# Designing a minibinder for a DUF1844 protein

The binder covers a surface formed by the target's helices and a neighbouring loop, where hydrophobic side chains lie among polar and charged ones. The target is a DUF1844 domain-containing protein from a Planctomycetota bacterium, and the binder is an 86-residue helical miniprotein.

Target sequence: MAASDPGMPDPADAQPRTMTFLTFLRGLANEALIQFGSIPHPLTGERSVNLPYAAATVEILGILLDKSEGRRTPEEDEYLRTVVKSLGERLAKARAESAGTP

Starting binder: MTEKKIEKIKKLRREYIQEYNILSDLADGYSEDLYEVSLSKDEDISEEEKEKRKKRYKDNIRALLDLREEAKKRYERKVKEVLAMN

Predicted structure:
């Protein structure tokens, strides 16, 4: 199939979008923020906190960091390292807040 | 300012920029969703439902931009803490 003109899809280009590692990571980061209650759920518009689910999502990102070692593009590497660190810090803060009422 | 303080601040700035870019990328994703629903001709979706989806996507974008501002403030606070160390 010939490539379509820039900025205007044609019927031959109406294919399902391909999942990439980066779009997968974006989805997990978004899911974690929803589970932290940091952004509302896009389908309901409501905020809720589900800390066990947020923790599981952060754990999944950590497993991906370990299991994909040496197999990431530079962009994927930067994204994954950043989300693992940033969301891990958010998890630690959220745990401290849920435990820290004197 | 000591070499140790300079390196700490450089690390804090790199981490802030990376977080800023991640939050911007997620907000861009919702902006794409907003654009797509605005152009949708799906007959199964009422105009009322389209407006509700647009509002939810806009709310998510605003929440992500607020998180970016929080990241900036956290970075500024951490820099002040480093500069105050003996």
């Amino acid at each position: 199939m010939a490539a379509s003109d820039p900025g205007m899809p044609d019927p031959a280009d109406a294919q399902p979008r391909t999942m990439t590692f980066l779009t997968f990571l974006r989805g997990l980061a978004n899911e974690a923020l929803i589970q932290f209650g940091s952004i509302p759920h896009p389908l309901t518009g409501e905020r809720s906190v589900n800390l066990p689910y947020a923790a599981a999502t952060v754990e999944i990102l950590g497993i991906l960091l370990d299991k994909s070692e040496g197999r990431r593009t530079p962009e994927e590497d930067e994204y994954l390292r950043t989300v693992v660190k940033s969301l891990g810090e958010r998890l630690a803060k959220a745990r401290a807040e849920s435990a820290g009422t004197p | 300012m000591t070499e140790k303080k300079i390196e700490k601040i450089k690390k804090l700035r790199r981490e802030y920029i990376q977080e800023y870019n991640i939050l911007s990328d997620l907000a861009d994703g919702y902006s794409e969703d907003l654009y797509e629903v605005s152009l949708s001709k799906d007959e199964d979706i009422s105009e009322e439902e389209k407006e509700k989806r647009k509002k939810r996507y806009k709310d998510n974008i605003r929440a992500l931009l607020d998180l970016r501002e929080e990241a900036k403030k956290r970075y500024e606070r951490k820099v002040k803490e480093v500069l105050a160390m003996n």

All structures and binding outcomes here come from computation, not experiment. Every edit changes the binder, and each variant is compared with the parent sequence, meaning the best design so far.

## R56->N and R74->K

In the binder's second helix, R56 hydrogen-bonds to the backbone of target P42 and lies along L43, T44 and G45. R74 has no steady contact. Is this variant predicted to improve on the starting binder?

Yes, it is an improvement and becomes the parent sequence. N56 hydrogen-bonds to the backbone of target P42 and L43, K74 forms a salt bridge with target E89, and binder E70 forms one with target R90. The added polar contacts may explain the gain, though neither edit can be credited alone.

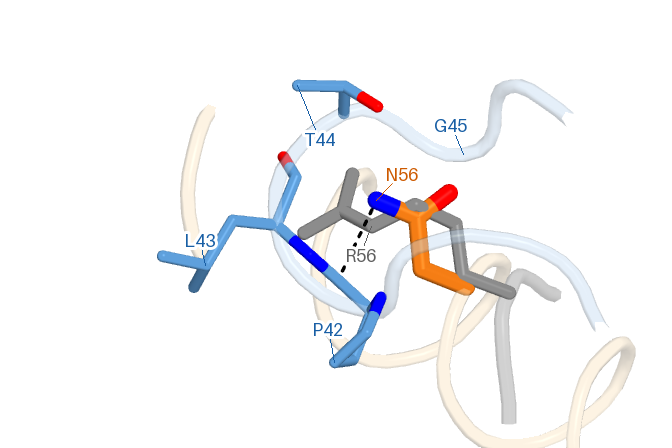
R56->N beside target P42, L43, T44 and G45, with the old side chain gray, the new one orange and target residues blue. Throughout, dashed lines are the polar contacts of just the one model drawn; a bond that most other predictions lack is treated as absent in the text.

## Y57->H and E70->Y

Binder Y57 rests against target P42, and E70 pairs with target R90. Would these edits be worth keeping?

No, predicted binding declines sharply. H57 has no steady contact, and the binder adopts a different pose, with Y70 against target I60. Losing both a ring contact and a salt bridge may undo the original placement.

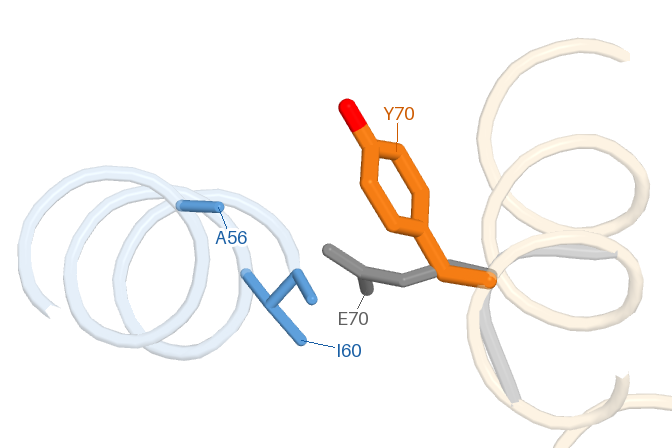
E70->Y with target A56 and I60, the two binders superimposed.

## Q18->L, L26->E, A63->K and L67->D

In the first helix, Q18 touches target E78 and T82, and L26 touches target R26 and N30. Opposite them, A63 meets target I39, and L67 meets L33 and S38. Is the prediction better, worse or a tie?

Far worse. The binder finds no reliable placement, probably because three nonpolar contact residues become charged, and charges are costly to bury.

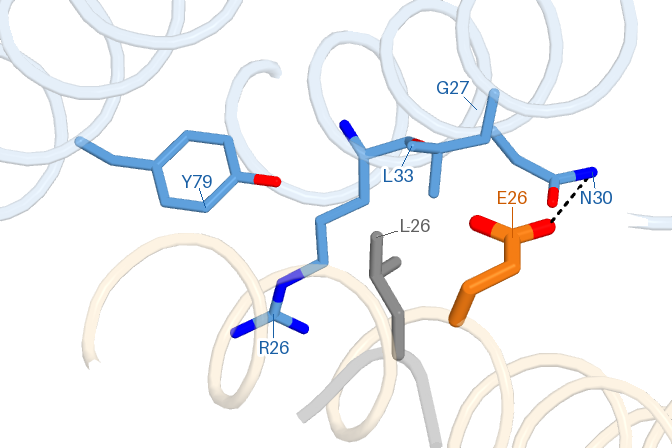
L26->E with target R26, G27, N30, L33 and Y79.

## Y57->I

This edit alone replaces the tyrosine lying against target P42. Would it make the binder better?

Probably not; predicted binding is worse. I57 makes no steady contact. Aromatic rings stack well against proline, and the shorter, branched isoleucine apparently cannot substitute.

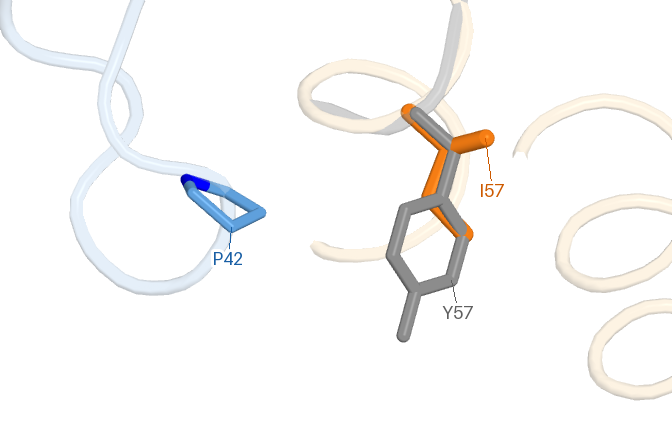
Y57->I beside target P42.

## Q18->G

Binder Q18 touches target E78 and hydrogen-bonds to T82. Would glycine be a gain or a loss?

A predicted gain, and it is carried forward. G18 only grazes T82, but binder D25 gains a hydrogen bond to target Y79, and L26 reaches target A29. Removing bulk may let the first helix settle more snugly.

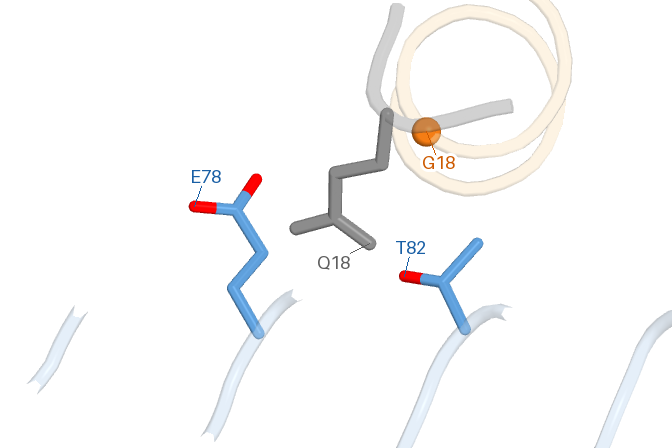
Q18->G beside target E78 and T82.

## L26->N and A63->L

Binder L26 lies against target R26, A29 and N30, and A63 against I39. Does this variant improve on the parent sequence?

No, it is predicted to be a large step backward. N26 hydrogen-bonds to target N30 and touches L33, while L63 still meets I39. Other contacts rearrange, and binder D25 loses its bond to target Y79. Polarity at 26, bulk at 63, or both may disturb the fit.

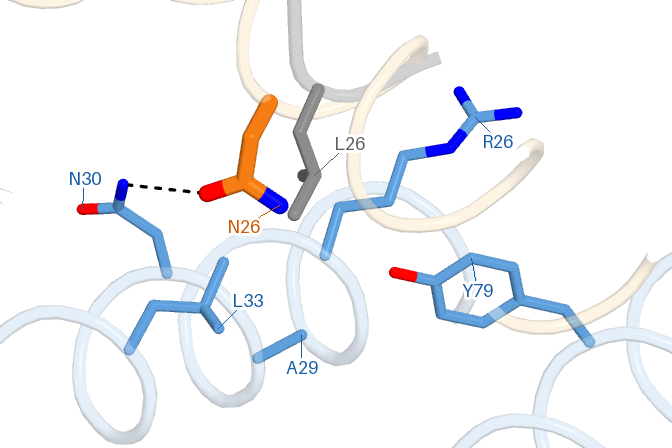
L26->N with target R26, A29, N30, L33 and Y79.

## K8->L, K11->E, I22->V and D59->G

Binder K8 and K11 have no steady contacts, I22 sits against target Y79, T82 and V83, and D59 brushes P40. Are these edits worth adopting?

Yes, predicted binding improves, and all four are kept. V22 retains the same partners, G59 still brushes P40, and L8 and E11 remain without steady contacts. Binder D25 now also leans on target Y79, and E19 trades its hydrogen bond to target S86 for close packing. The smaller valine may fit better, but this variant does not isolate it.

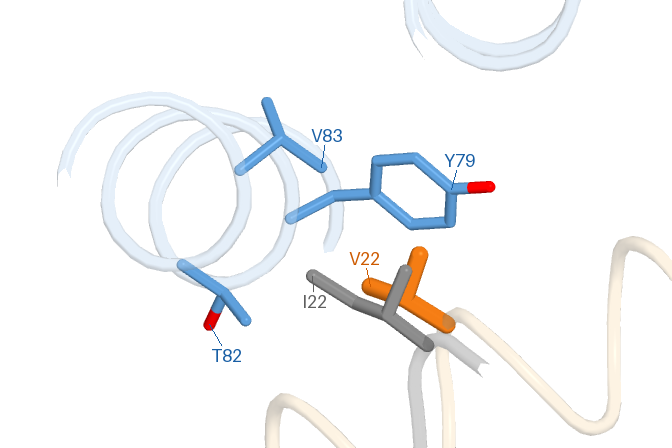
I22->V against target Y79, T82 and V83.

## N60->M and L67->M

Binder N60 touches target P40 and P42 and hydrogen-bonds to the P40 backbone. L67 meets target L33 and S38. Do two methionines come out better, worse or tied?

Worse, in the prediction. Both keep their neighbours, but methionine's side chain cannot donate that hydrogen bond, a plausible cause. Binder Y30 also loses contact with target P42.

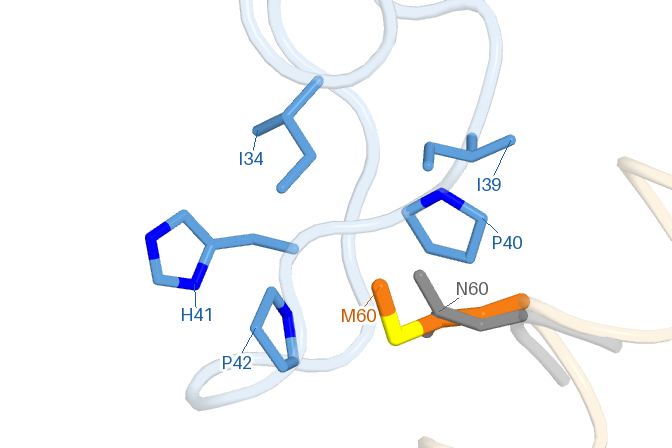
N60->M with target I34, I39, P40, H41 and P42.

## G59->A

Binder G59 only skims target P40. Would alanine make the binder better?

Probably not; predicted binding looks unchanged, so glycine stays. A59 is just as peripheral, and its methyl group seems to add little.

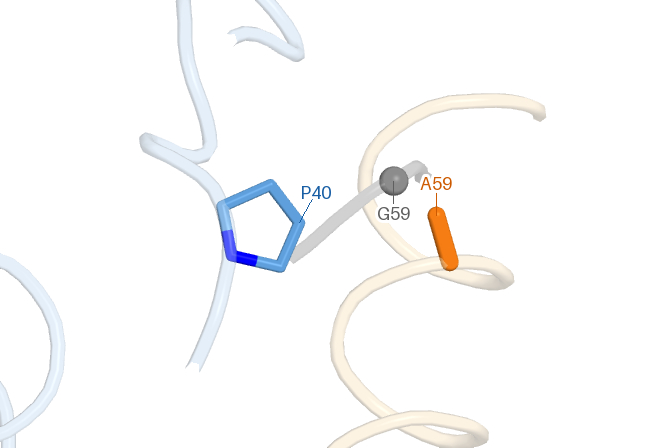
G59->A beside target P40.

## V22->I, L26->F, N56->R and L64->M

Binder V22 meets target Y79, T82 and V83, and L26 meets R26, A29 and N30. N56 bonds to the target loop's backbone, and L64 touches I39. Is this set a gain or a loss?

A large predicted loss. The pose shifts: I22 keeps its partners, F26 and M64 touch target L33, and R56 makes no backbone hydrogen bonds. Binder D25 loses packing against target R26 and Y79. Together, the larger or longer side chains may push the helix out of place.

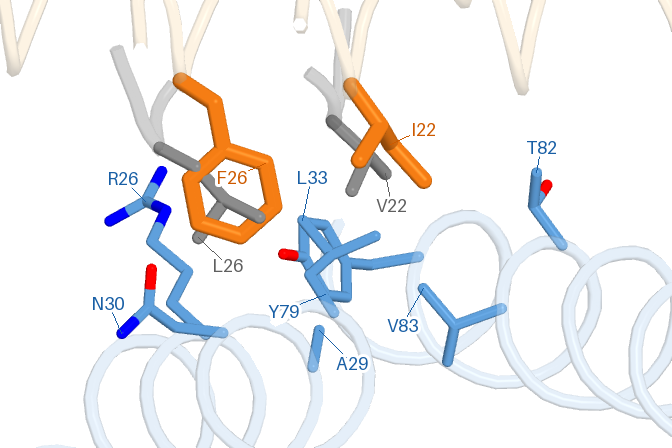
L26->F and V22->I with target R26, A29, N30, L33, Y79, T82 and V83.

## N56->R

Binder N56 hydrogen-bonds to the backbone of target P42 and L43. Is restoring arginine alone an improvement?

No, it is predicted to be on par, and asparagine stays. R56 makes both bonds and extends along L43, T44 and G45. Either hydrogen-bond donor seems to serve here.

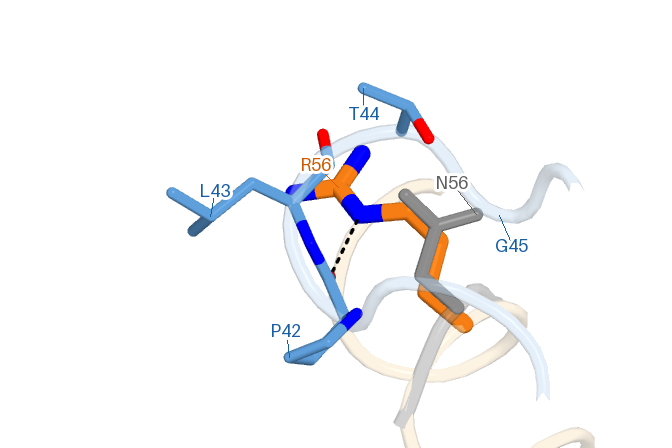
N56->R with target P42, L43, T44 and G45.

## V22->I and N56->R

Binder V22 sits against target Y79, T82 and V83, while N56 holds the loop backbone. Is restoring both starting residues worthwhile?

No, predicted binding declines. I22 keeps the same partners, and R56 keeps both backbone bonds. Since arginine alone is neutral, the extra carbon at 22 is the likely cost, although the contacts do not show why.

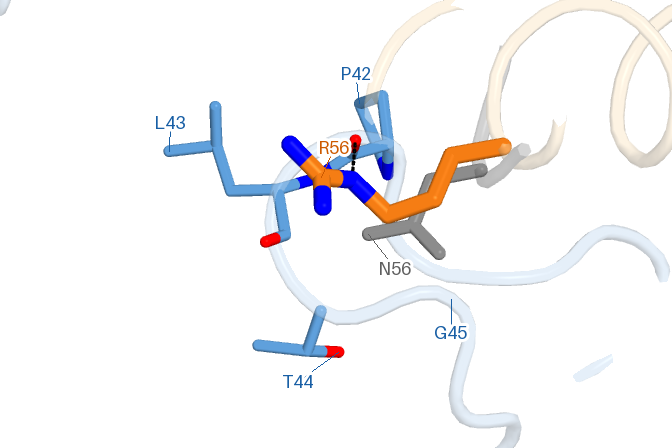
N56->R beside target P42, L43, T44 and G45.

## L23->P, L26->K, K41->V and L64->N

Binder L23 brushes target L33, L26 meets R26, A29 and N30, and L64 meets I39. K41, in a binder loop, has no steady contact. Better, worse or a tie?

The prediction is far worse, with no dependable bound arrangement. Proline may disrupt the first helix, lysine brings positive charge near target R26, and asparagine removes a hydrophobic contact. Any of these could contribute.

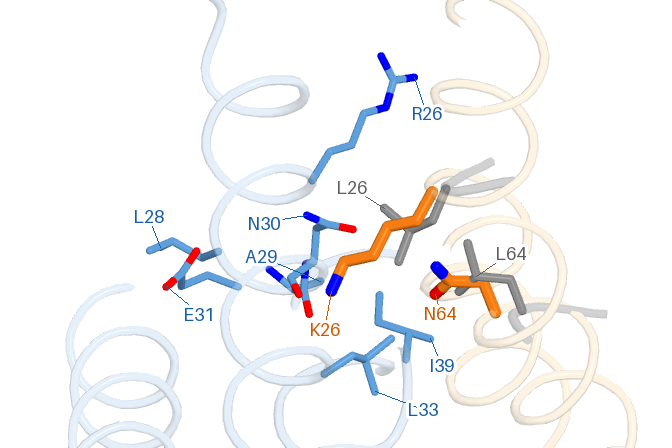
L26->K and L64->N, superimposed on the parent sequence's pose, with target R26, L28, A29, N30, E31, L33 and I39.

## G18->A

Binder G18 makes only glancing contact with target E78 and T82. Would alanine improve the binder?

Probably not; the prediction is about the same, and glycine stays. A18 sits against both residues, while binder L26 loses target A29. The site appears to accept a methyl group, consistent with a preference for small residues.

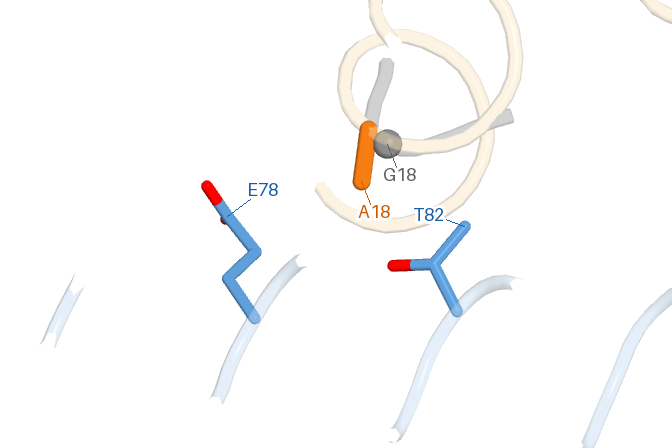
G18->A beside target E78 and T82.

## E15->D and Y30->E

Binder E15 lies against target K85. Y30 hydrogen-bonds to target N30 and touches P42. Would these edits be a gain or a loss?

A large predicted loss. D15 forms a salt bridge with K85, but E30 scarcely reaches N30 and misses P42. Losing the ring that spans the target's helix and loop is the likelier cause.

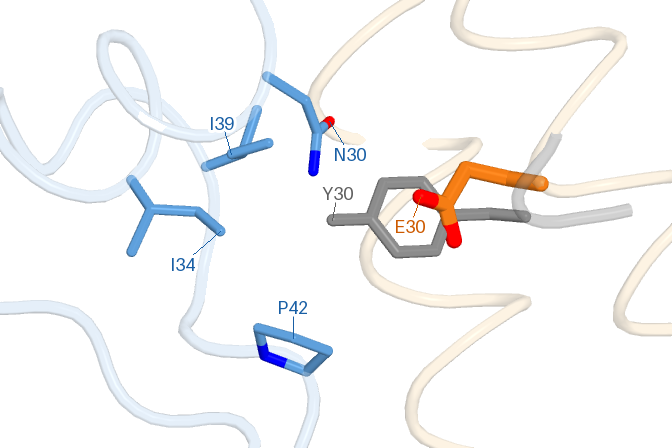
Y30->E with target N30, I34, I39 and P42.

## L26->S and Y30->H

Binder L26 covers target R26, A29 and N30, and Y30 spans N30 and P42. Does this pair improve on the parent sequence?

No, predicted binding falls steeply. S26 hydrogen-bonds to N30 but loses leucine's packing, and H30 only grazes N30. Binder D25 also loses target Y79. A new hydrogen bond seems a poor exchange for so much buried surface.

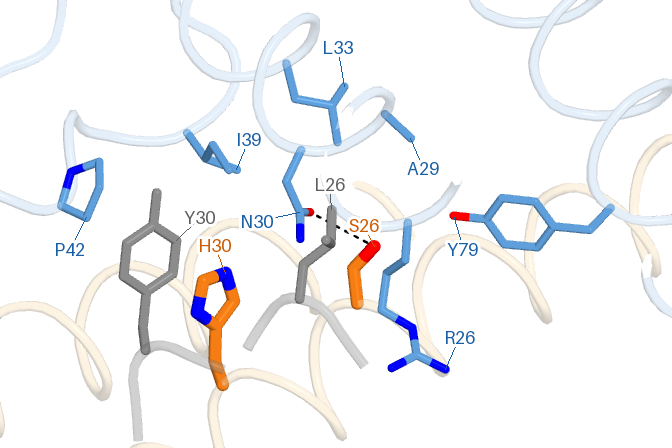
L26->S and Y30->H with target R26, A29, N30, L33, I39, P42 and Y79.

## E19->Q, A63->V, E70->R and K78->G

Binder E19 touches target S86, A63 touches I39, E70 brushes R90, and K78 forms a salt bridge with E89. Would these edits be worth keeping?

No, predicted binding is far worse. The pose changes, and none of the new residues makes a steady contact. Placing arginine near R90, removing a salt bridge and crowding I39 are all possible reasons.

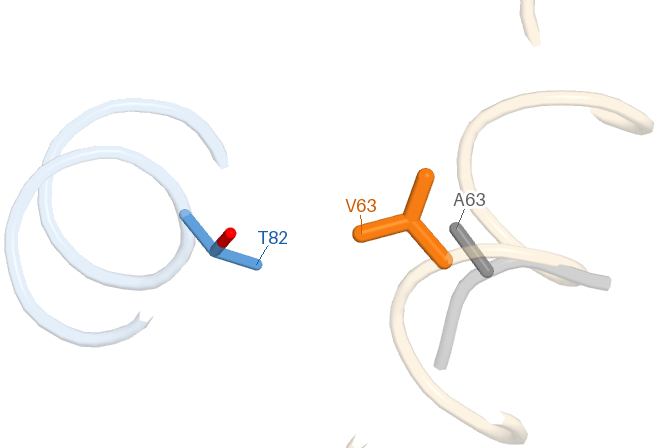
A63->V with target T82, the two binders superimposed.

## The best design and what this target favors

The best design carries K8->L, K11->E, Q18->G, I22->V, R56->N, D59->G and R74->K. It is predicted to bind far better than the starting binder, with a confidently modelled interface.

Final binder: MTEKKIELIKELRREYIGEYNVLSDLADGYSEDLYEVSLSKDEDISEEEKEKRKKNYKGNIRALLDLREEAKKKYERKVKEVLAMN

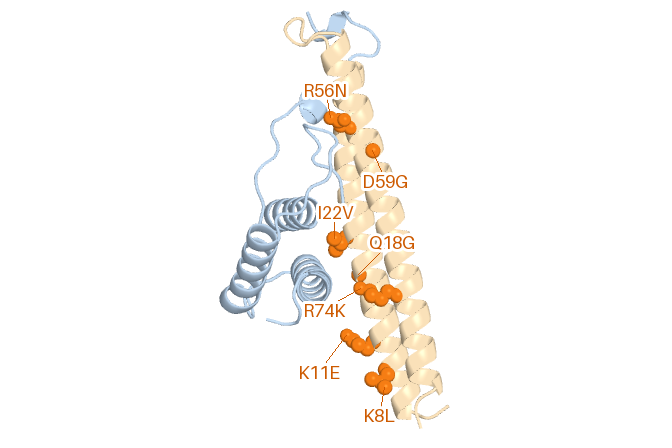
The final complex, with the target pale blue, the binder pale orange and side chains that differ from the start shown as orange spheres.

On the binder's first helix, the predictions favor glycine or alanine at 18 and valine at 22, against target Y79, T82 and V83. The best design also keeps D25 bonded to target R26 and Y79, with L26 and Y30 around target N30.

On the second helix, they favor tyrosine at 57 against target P42, and hydrogen-bond donors for the loop backbone: asparagine or arginine at 56, and probably asparagine at 60. Nonpolar A63, L64 and L67 cover target I39 and L33, while K74 and K78 pair with target E89.

The predictions argue against extra bulk at 18 or 22, charges in the nonpolar patch, and replacing L26, Y30 or Y57. Apart from positions 18, 22, 56, 57 and 59, the evidence comes from combined edits, so individual preferences are less certain.